# A nanobody interface with a Cobetia Imm33 domain protein

A tyrosine, offering both an aromatic face and a hydroxyl group, stood on a strand of the target, an immunity protein Imm33 domain-containing protein from Cobetia. Hydrophobic side chains and loops rich in charged residues surrounded it. All structures and binding outcomes described here came from computation, and none was measured.

Target sequence: MVLSELQIAMCEKHDAEYKPCMLSEIAGVAIDTVGLQPIQGVRLEGVKGETGWYLWAGDYSDTDDFFKPVHLEHIDKFFPEVKSYLGLGAGYKFIIDDEGYEDVWYEGCS

Starting nanobody (VHH): EVQLVESGGGVVQPGGSLRLSCAASGSTFIRLLSAWYRQAPGKQRELVALIAFTGLIESADSVKGRFTISRVNAKDTVYLQMNSLRPEDTALYYCYMETMSRGDFYDYWGQGTLVTVSS

Structure prediction before any mutation:
């Protein structure tokens, strides 16, 4: 199954416009949290070269180095589970876990 | 809960230089984007320069080659070095930050620092 089809289906499920990322663009990834649950993502408006996605698992930390820059083409090394959600536009958030829990919602402006 | 305080504005002759500073204080936060905007009388606020989470820098065409944005994360400070100033650079300059705390997005504006370029 093609990833873009999975992403479009996710957007249709949530009545969202499909906003794909380029594989060369960078996401913020909390690399040290790989293997923890749940997995969470927030998409903000990105500048050129950035997806706007910030991805982590388990407990959130406010430390300056919590998120590392990761080219999206490498996401499978860290959070392969998130790929179908990455077509959701800025303002979207999700929480998923390894037991089938899924929550996706929109929180545009802060 | 985050407060941005700009400094470094003033009156300068054309061709001169100024360095603006923006200090962030308050609760712990992750800095995602820092920027300088300006607003001249009777005009809309416009982006001057930004520095993104990745270190990517973008500047308005009108200031490229003359203004340089930078940040020092250890001091929670963002700078705008303004060289070769022109009368049309006269404006109120605002610091802007996008942050994340506990998974939620917040943005903040400073009160502004006035730059006047006049002979």

Residues were numbered sequentially along each chain, not by an antibody scheme. Each step altered the best design so far, called the template, and was compared with it.

## Side chains across the binder's loops

The first step made the change Phe53Gln in CDR2. The starting design had no reliable placement on the target, so the partners of Phe53 were unknown. The variant ranked worse. It could not be placed either, and no contact explained the cost of exchanging an aromatic ring for a polar amide.

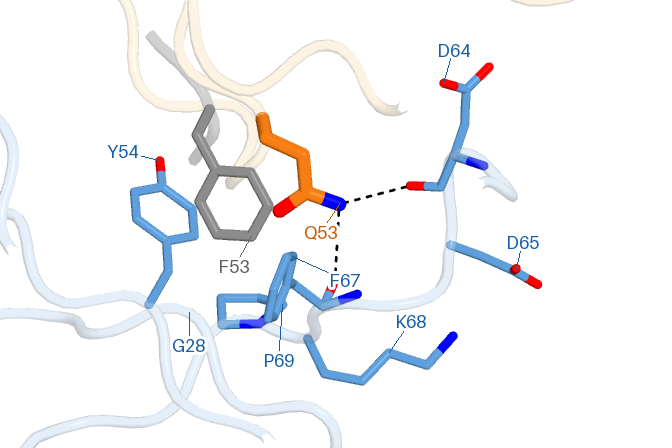
Binder change Phe53Gln, with the old side chain in gray, the new one in orange, and target residues including Tyr54, Phe67 and Pro69 in blue. The close-ups each come from a single predicted structure, whose polar contacts are dashed; only those that persist from model to model count as bonds in the text.

Leu33Tyr replaced a CDR1 leucine, also without assignable partners, with a larger aromatic residue. This was computed to be unfavorable. The binding mode stayed uncertain, leaving open whether the ring or its hydroxyl was responsible.

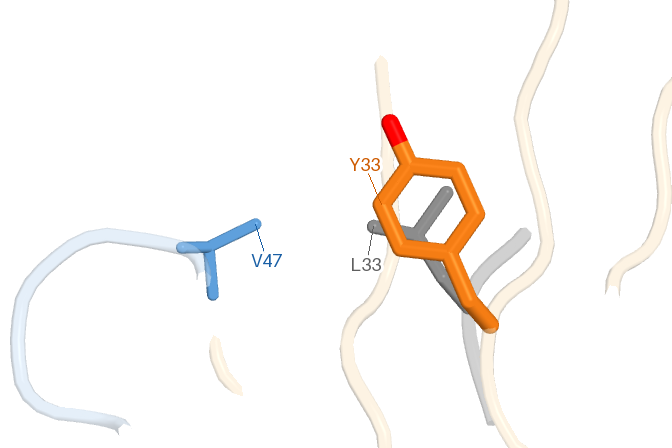
Binder change Leu33Tyr beside target Val47.

Phe53Glu put a negative charge in place of the CDR2 ring. The design was predicted to bind more weakly. Its contacts were unresolved, but the similar result with glutamine suggested that charge was not the whole explanation.

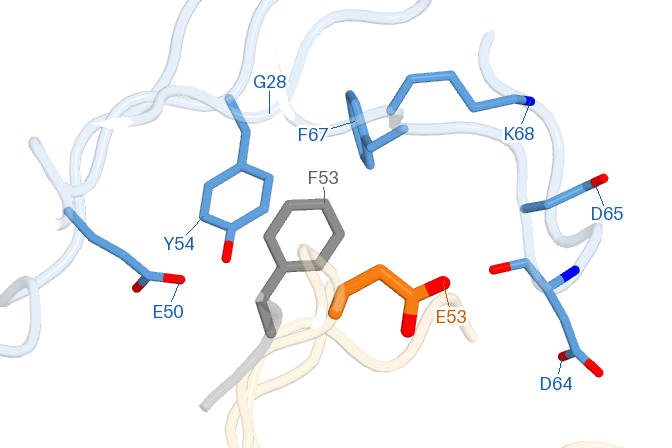
Binder change Phe53Glu, with target Glu50, Tyr54, Asp64 and Phe67.

The next step combined Phe29Tyr in CDR1, Phe53Arg in CDR2 and Phe105Tyr in CDR3, giving two rings a hydroxyl and replacing another with a cation. Together they were predicted to be neutral, and the template was kept. No dependable complex emerged, and opposing effects could have been hidden within the set.

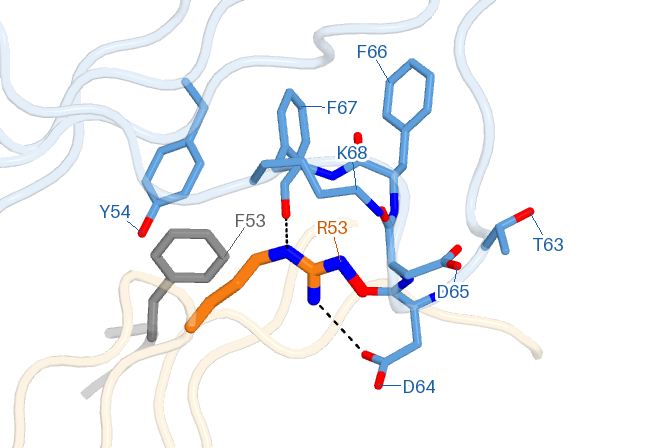
Binder change Phe53Arg, with target Tyr54, Asp64, Asp65 and Phe67.

Glu58Tyr exchanged a CDR2 carboxylate of undetermined role for an uncharged aromatic side chain. The change was predicted to be deleterious. With the nanobody's orientation still in doubt, no particular interaction accounted for this.

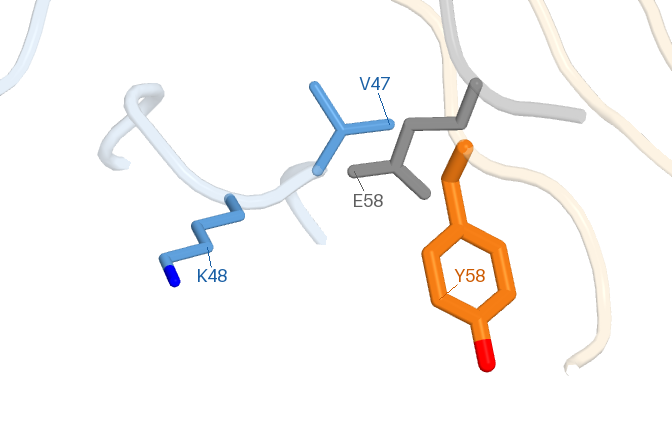
Binder change Glu58Tyr near target Val47 and Lys48.

Ile30Ser made a CDR1 position small and polar, while Ala52His and Glu58Trp added bulky rings to CDR2. The combination ranked worse. It yielded no trustworthy contacts, and although it echoed the previous aromatic replacement of Glu58, any of its changes could have contributed.

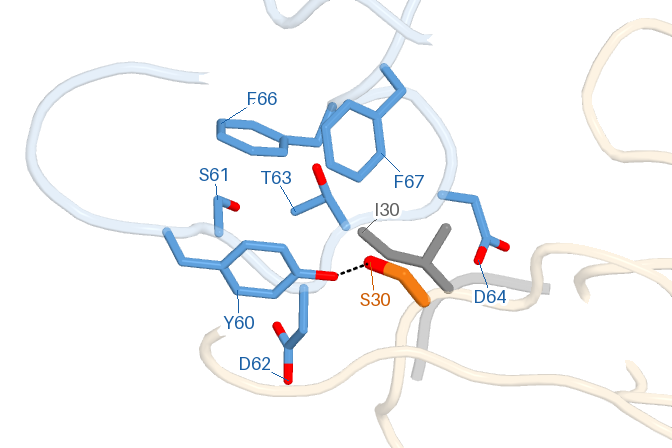
Binder change Ile30Ser, with target Tyr60, Asp62, Phe66 and Phe67.

## CDR3 and the neighboring loops

Leu50Phe and Phe53Leu swapped aliphatic and aromatic side chains within CDR2, and Ser101Phe added a ring to CDR3. None of the original residues had established partners. Weaker binding was predicted. The added hydrophobic surface did not settle the nanobody on a site.

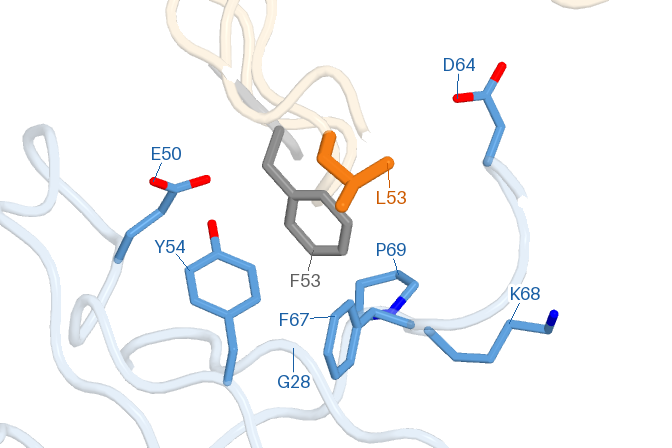
Binder change Phe53Leu, with target Gly28, Tyr54, Phe67 and Pro69.

Met100Asp turned a flexible, nonpolar CDR3 residue into a short acidic one. It was computed to be unfavorable. Neither version had a reliable geometry, although an added negative charge may have been a poor match for this acidic target.

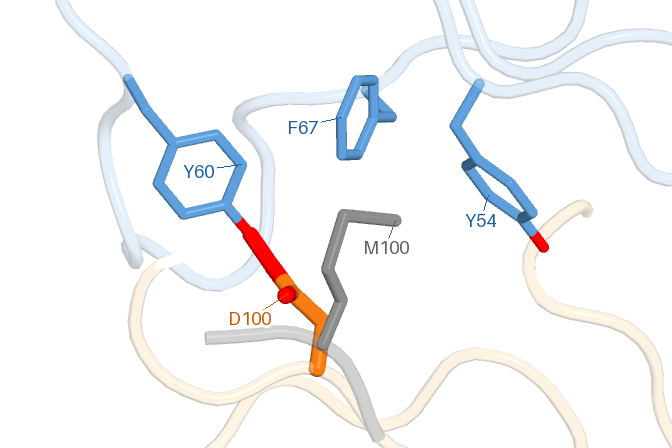
Binder change Met100Asp, with target Tyr54, Tyr60 and Phe67.

Phe53Val kept the CDR2 position hydrophobic but made it shorter and branched near the backbone. The variant ranked worse than the template. Its contacts could not be defined, but the result implied that hydrophobicity alone did not substitute for the size or shape of phenylalanine.

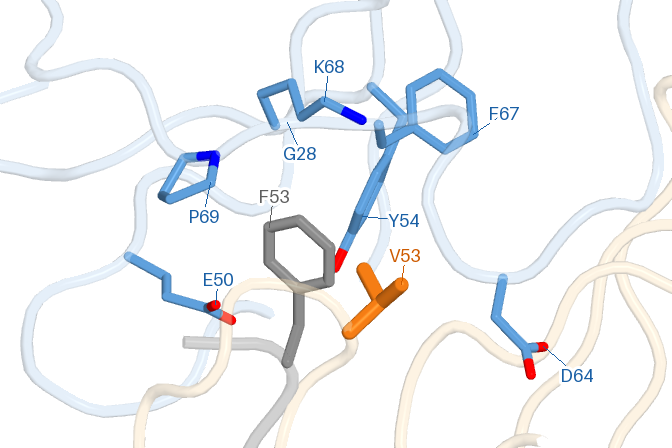
Binder change Phe53Val among target Gly28, Tyr54, Phe67 and Lys68.

Leu33Phe introduced a ring without a hydroxyl into CDR1. This change was predicted to be deleterious. The complex remained ill defined, yet the agreement between phenylalanine and tyrosine pointed to the rigid ring as the likely difficulty.

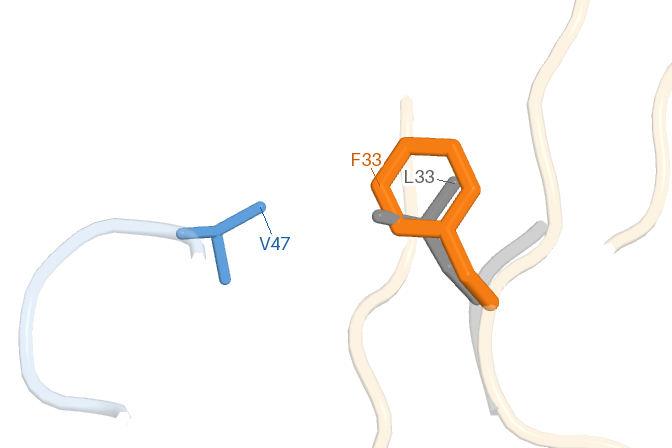
Binder change Leu33Phe beside target Val47.

## The center of CDR2 and its surroundings

Leu50Gly removed a CDR2 side chain, Thr54Gln lengthened another, and Asp104Pro replaced a CDR3 charge with a backbone constraint. What the original residues touched was unknown. The design was predicted to bind more weakly. Altered loop flexibility was one possible cause, but there was no credible arrangement against which to check it.

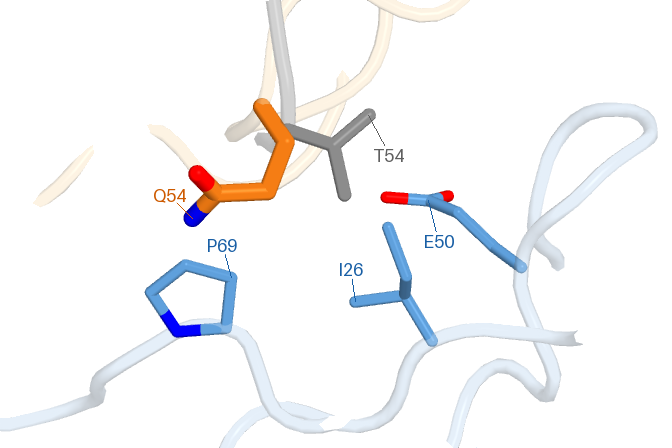
Binder change Thr54Gln, with target Ile26, Glu50 and Pro69.

Phe53Tyr added a hydroxyl in CDR2, while Ser101Gly and Arg102Leu made CDR3 more flexible and less polar. The set was computed to be unfavorable, so the starting sequence remained the template. Placement was again uncertain, and the individual effects could not be separated.

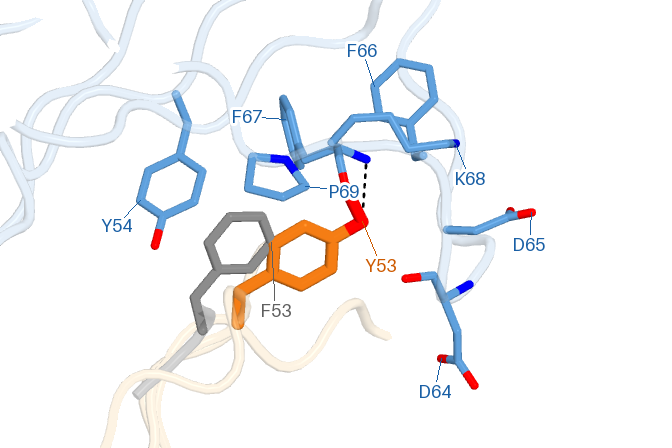
Binder change Phe53Tyr, with target Tyr54, Asp64, Phe67 and Pro69.

Thr54Ser removed a methyl group from a CDR2 threonine with no assigned partners, while preserving its hydroxyl. The design ranked far better and became the template.

The nanobody now adopted a well-defined position. Its Ser54 lay against target Ile26 and Glu50 and hydrogen-bonded to Glu50 through both backbone and side chain. Beside it, binder Phe53 rested among aromatic and other residues of the target. A plausible inference was that serine fitted close to the carboxylate, where the extra methyl of threonine crowded the contact or favored another loop shape. The earlier design containing the longer Gln54 was consistent with this, although it carried other changes.

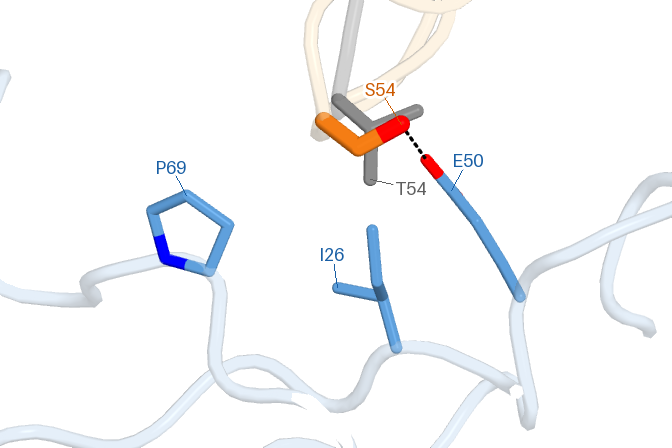
Binder change Thr54Ser, with target Ile26, Glu50 and Pro69.

Leu32Thr, Phe53Ala and Phe105Arg were then applied to the Ser54 template. Binder Leu32 had touched target Tyr54, and binder Phe105 had covered target Val42, Arg43, Leu44 and Tyr54. Binder Phe53 had nestled against target Gly28, Tyr54, Phe67, Lys68 and Pro69, with a backbone hydrogen bond to Glu50. The combination was predicted to be deleterious and was not retained.

Binder Thr32 reached target Leu44 and Tyr54, but Ala53 only grazed target Glu50, and Arg105 lay against target Leu44 and Cys109. Binder Ser54 lost its backbone hydrogen bond to Glu50. In exchange, binder Arg31 gained a backbone hydrogen bond to target Asp64, and binder Leu50 and Leu56 met target Val47. These gains apparently did not offset the withdrawal of both phenyl rings from target Tyr54, though no single change could be blamed.

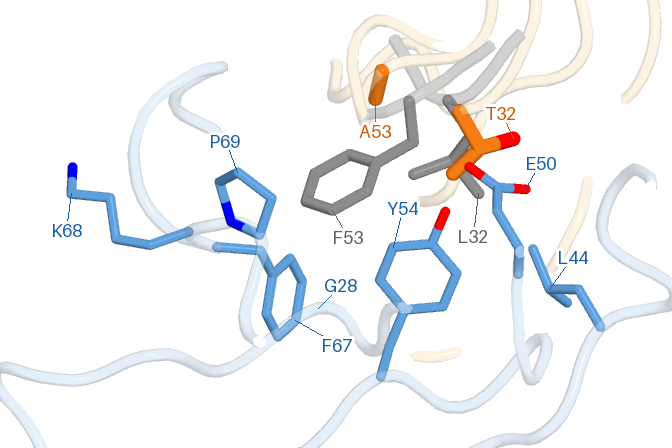
Binder changes Phe53Ala and Leu32Thr, with target Leu44, Glu50, Tyr54 and Phe67.

Phe53Arg was next made alone, replacing the ring that sat among target Gly28, Tyr54, Phe67, Lys68 and Pro69. The variant was predicted to bind far more weakly, and the template stood.

Arg53 formed a salt bridge with target Asp64 and hydrogen bonds to the backbone of Asp64 and Phe67, but the original contacts of the position disappeared. Binder Ser54 lost its backbone hydrogen bond to target Glu50, and binder Phe105 separated from target Arg43 and Tyr54. Binder Arg31, Leu32 and Leu50 picked up contacts with target Asp64, Leu44 and Val47, respectively. Polar bonds to a loop were probably a poor trade for a ring that filled a nonpolar patch and steadied its neighbors. The same change had been part of a neutral combination earlier, perhaps because that template had no settled interface to lose.

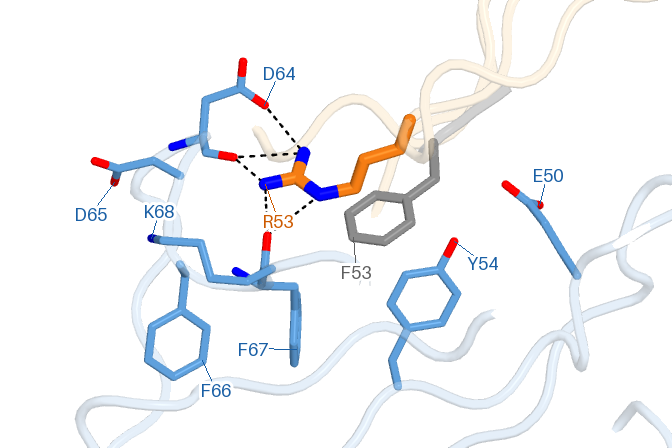
Binder change Phe53Arg, with target Glu50, Tyr54, Asp64 and Phe67.

## CDR1 and CDR3 against the target's loops

Leu33Arg in CDR1 was combined with Glu98Val and Ser101Arg in CDR3. The original residues had made only marginal contact: Leu33 with target Val47, Glu98 with target Leu44, and Ser101 with target Tyr60 and Asp62. The step was predicted to be beneficial, and all three changes entered the template.

Arg33 lay along target Leu44 and Val47 and hydrogen-bonded to the backbone of Glu45. Val98 settled against target Leu44, whereas Arg101 still only brushed Tyr60 and Asp62. Binder Leu32 also gained contact with target Leu44, as did binder Ala52 with target Glu50. Unlike the rings tried at position 33, arginine could plausibly follow the hydrophobic surface with its flexible stem and reach a backbone carbonyl with its tip. Valine probably suited a neighboring leucine better than glutamate had, and the more positive charge may have complemented the acidic target. None of these contributions was isolated.

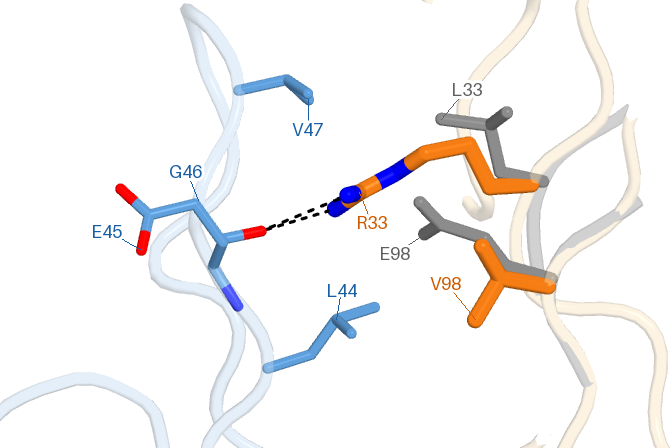
Binder changes Leu33Arg and Glu98Val, with target Leu44, Glu45, Gly46 and Val47.

## The complete interface

The best design overall carried Leu33Arg, Thr54Ser, Glu98Val and Ser101Arg. It ranked far better than the starting nanobody, and its interface was predicted with confidence.

Final sequence: EVQLVESGGGVVQPGGSLRLSCAASGSTFIRLRSAWYRQAPGKQRELVALIAFSGLIESADSVKGRFTISRVNAKDTVYLQMNSLRPEDTALYYCYMVTMRRGDFYDYWGQGTLVTVSS

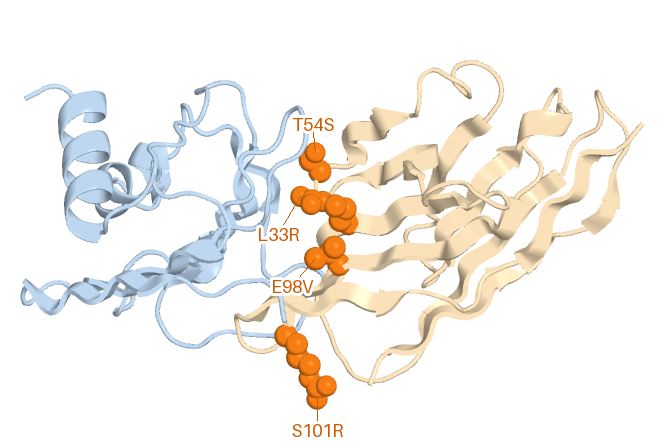
The whole final complex, with the target in pale blue, the binder in pale orange, and side chains that differ from the start as orange spheres.

## What this target wanted from a binder

The predictions favored nonpolar coverage of target Tyr54 and its surroundings. Binder Leu32, Phe53, Met100 and Phe105 converged on that tyrosine, while binder Ile30 and Met100 covered target Tyr60 and Phe67. Phenylalanine at position 53 had the strongest support within this group. Next to it, the predictions clearly preferred a small hydroxyl side chain, serine, at binder position 54 for hydrogen bonding to target Glu50.

Along target Leu44 to Val47, they favored a long, flexible hydrogen-bond donor at binder position 33 and a compact hydrophobic residue at 98, with the caveat that both arrived together with Arg101. They also preferred glutamate over tyrosine at position 58, where the final model showed a hydrogen bond to the backbone of target Lys48.

The changes to avoid, according to these predictions, were polar, charged or smaller replacements for binder Phe53, extra bulk at 54, aromatic rings at 33 or 58, and aspartate at 100. A new salt bridge was not expected to repay the loss of aromatic packing at the center of the site.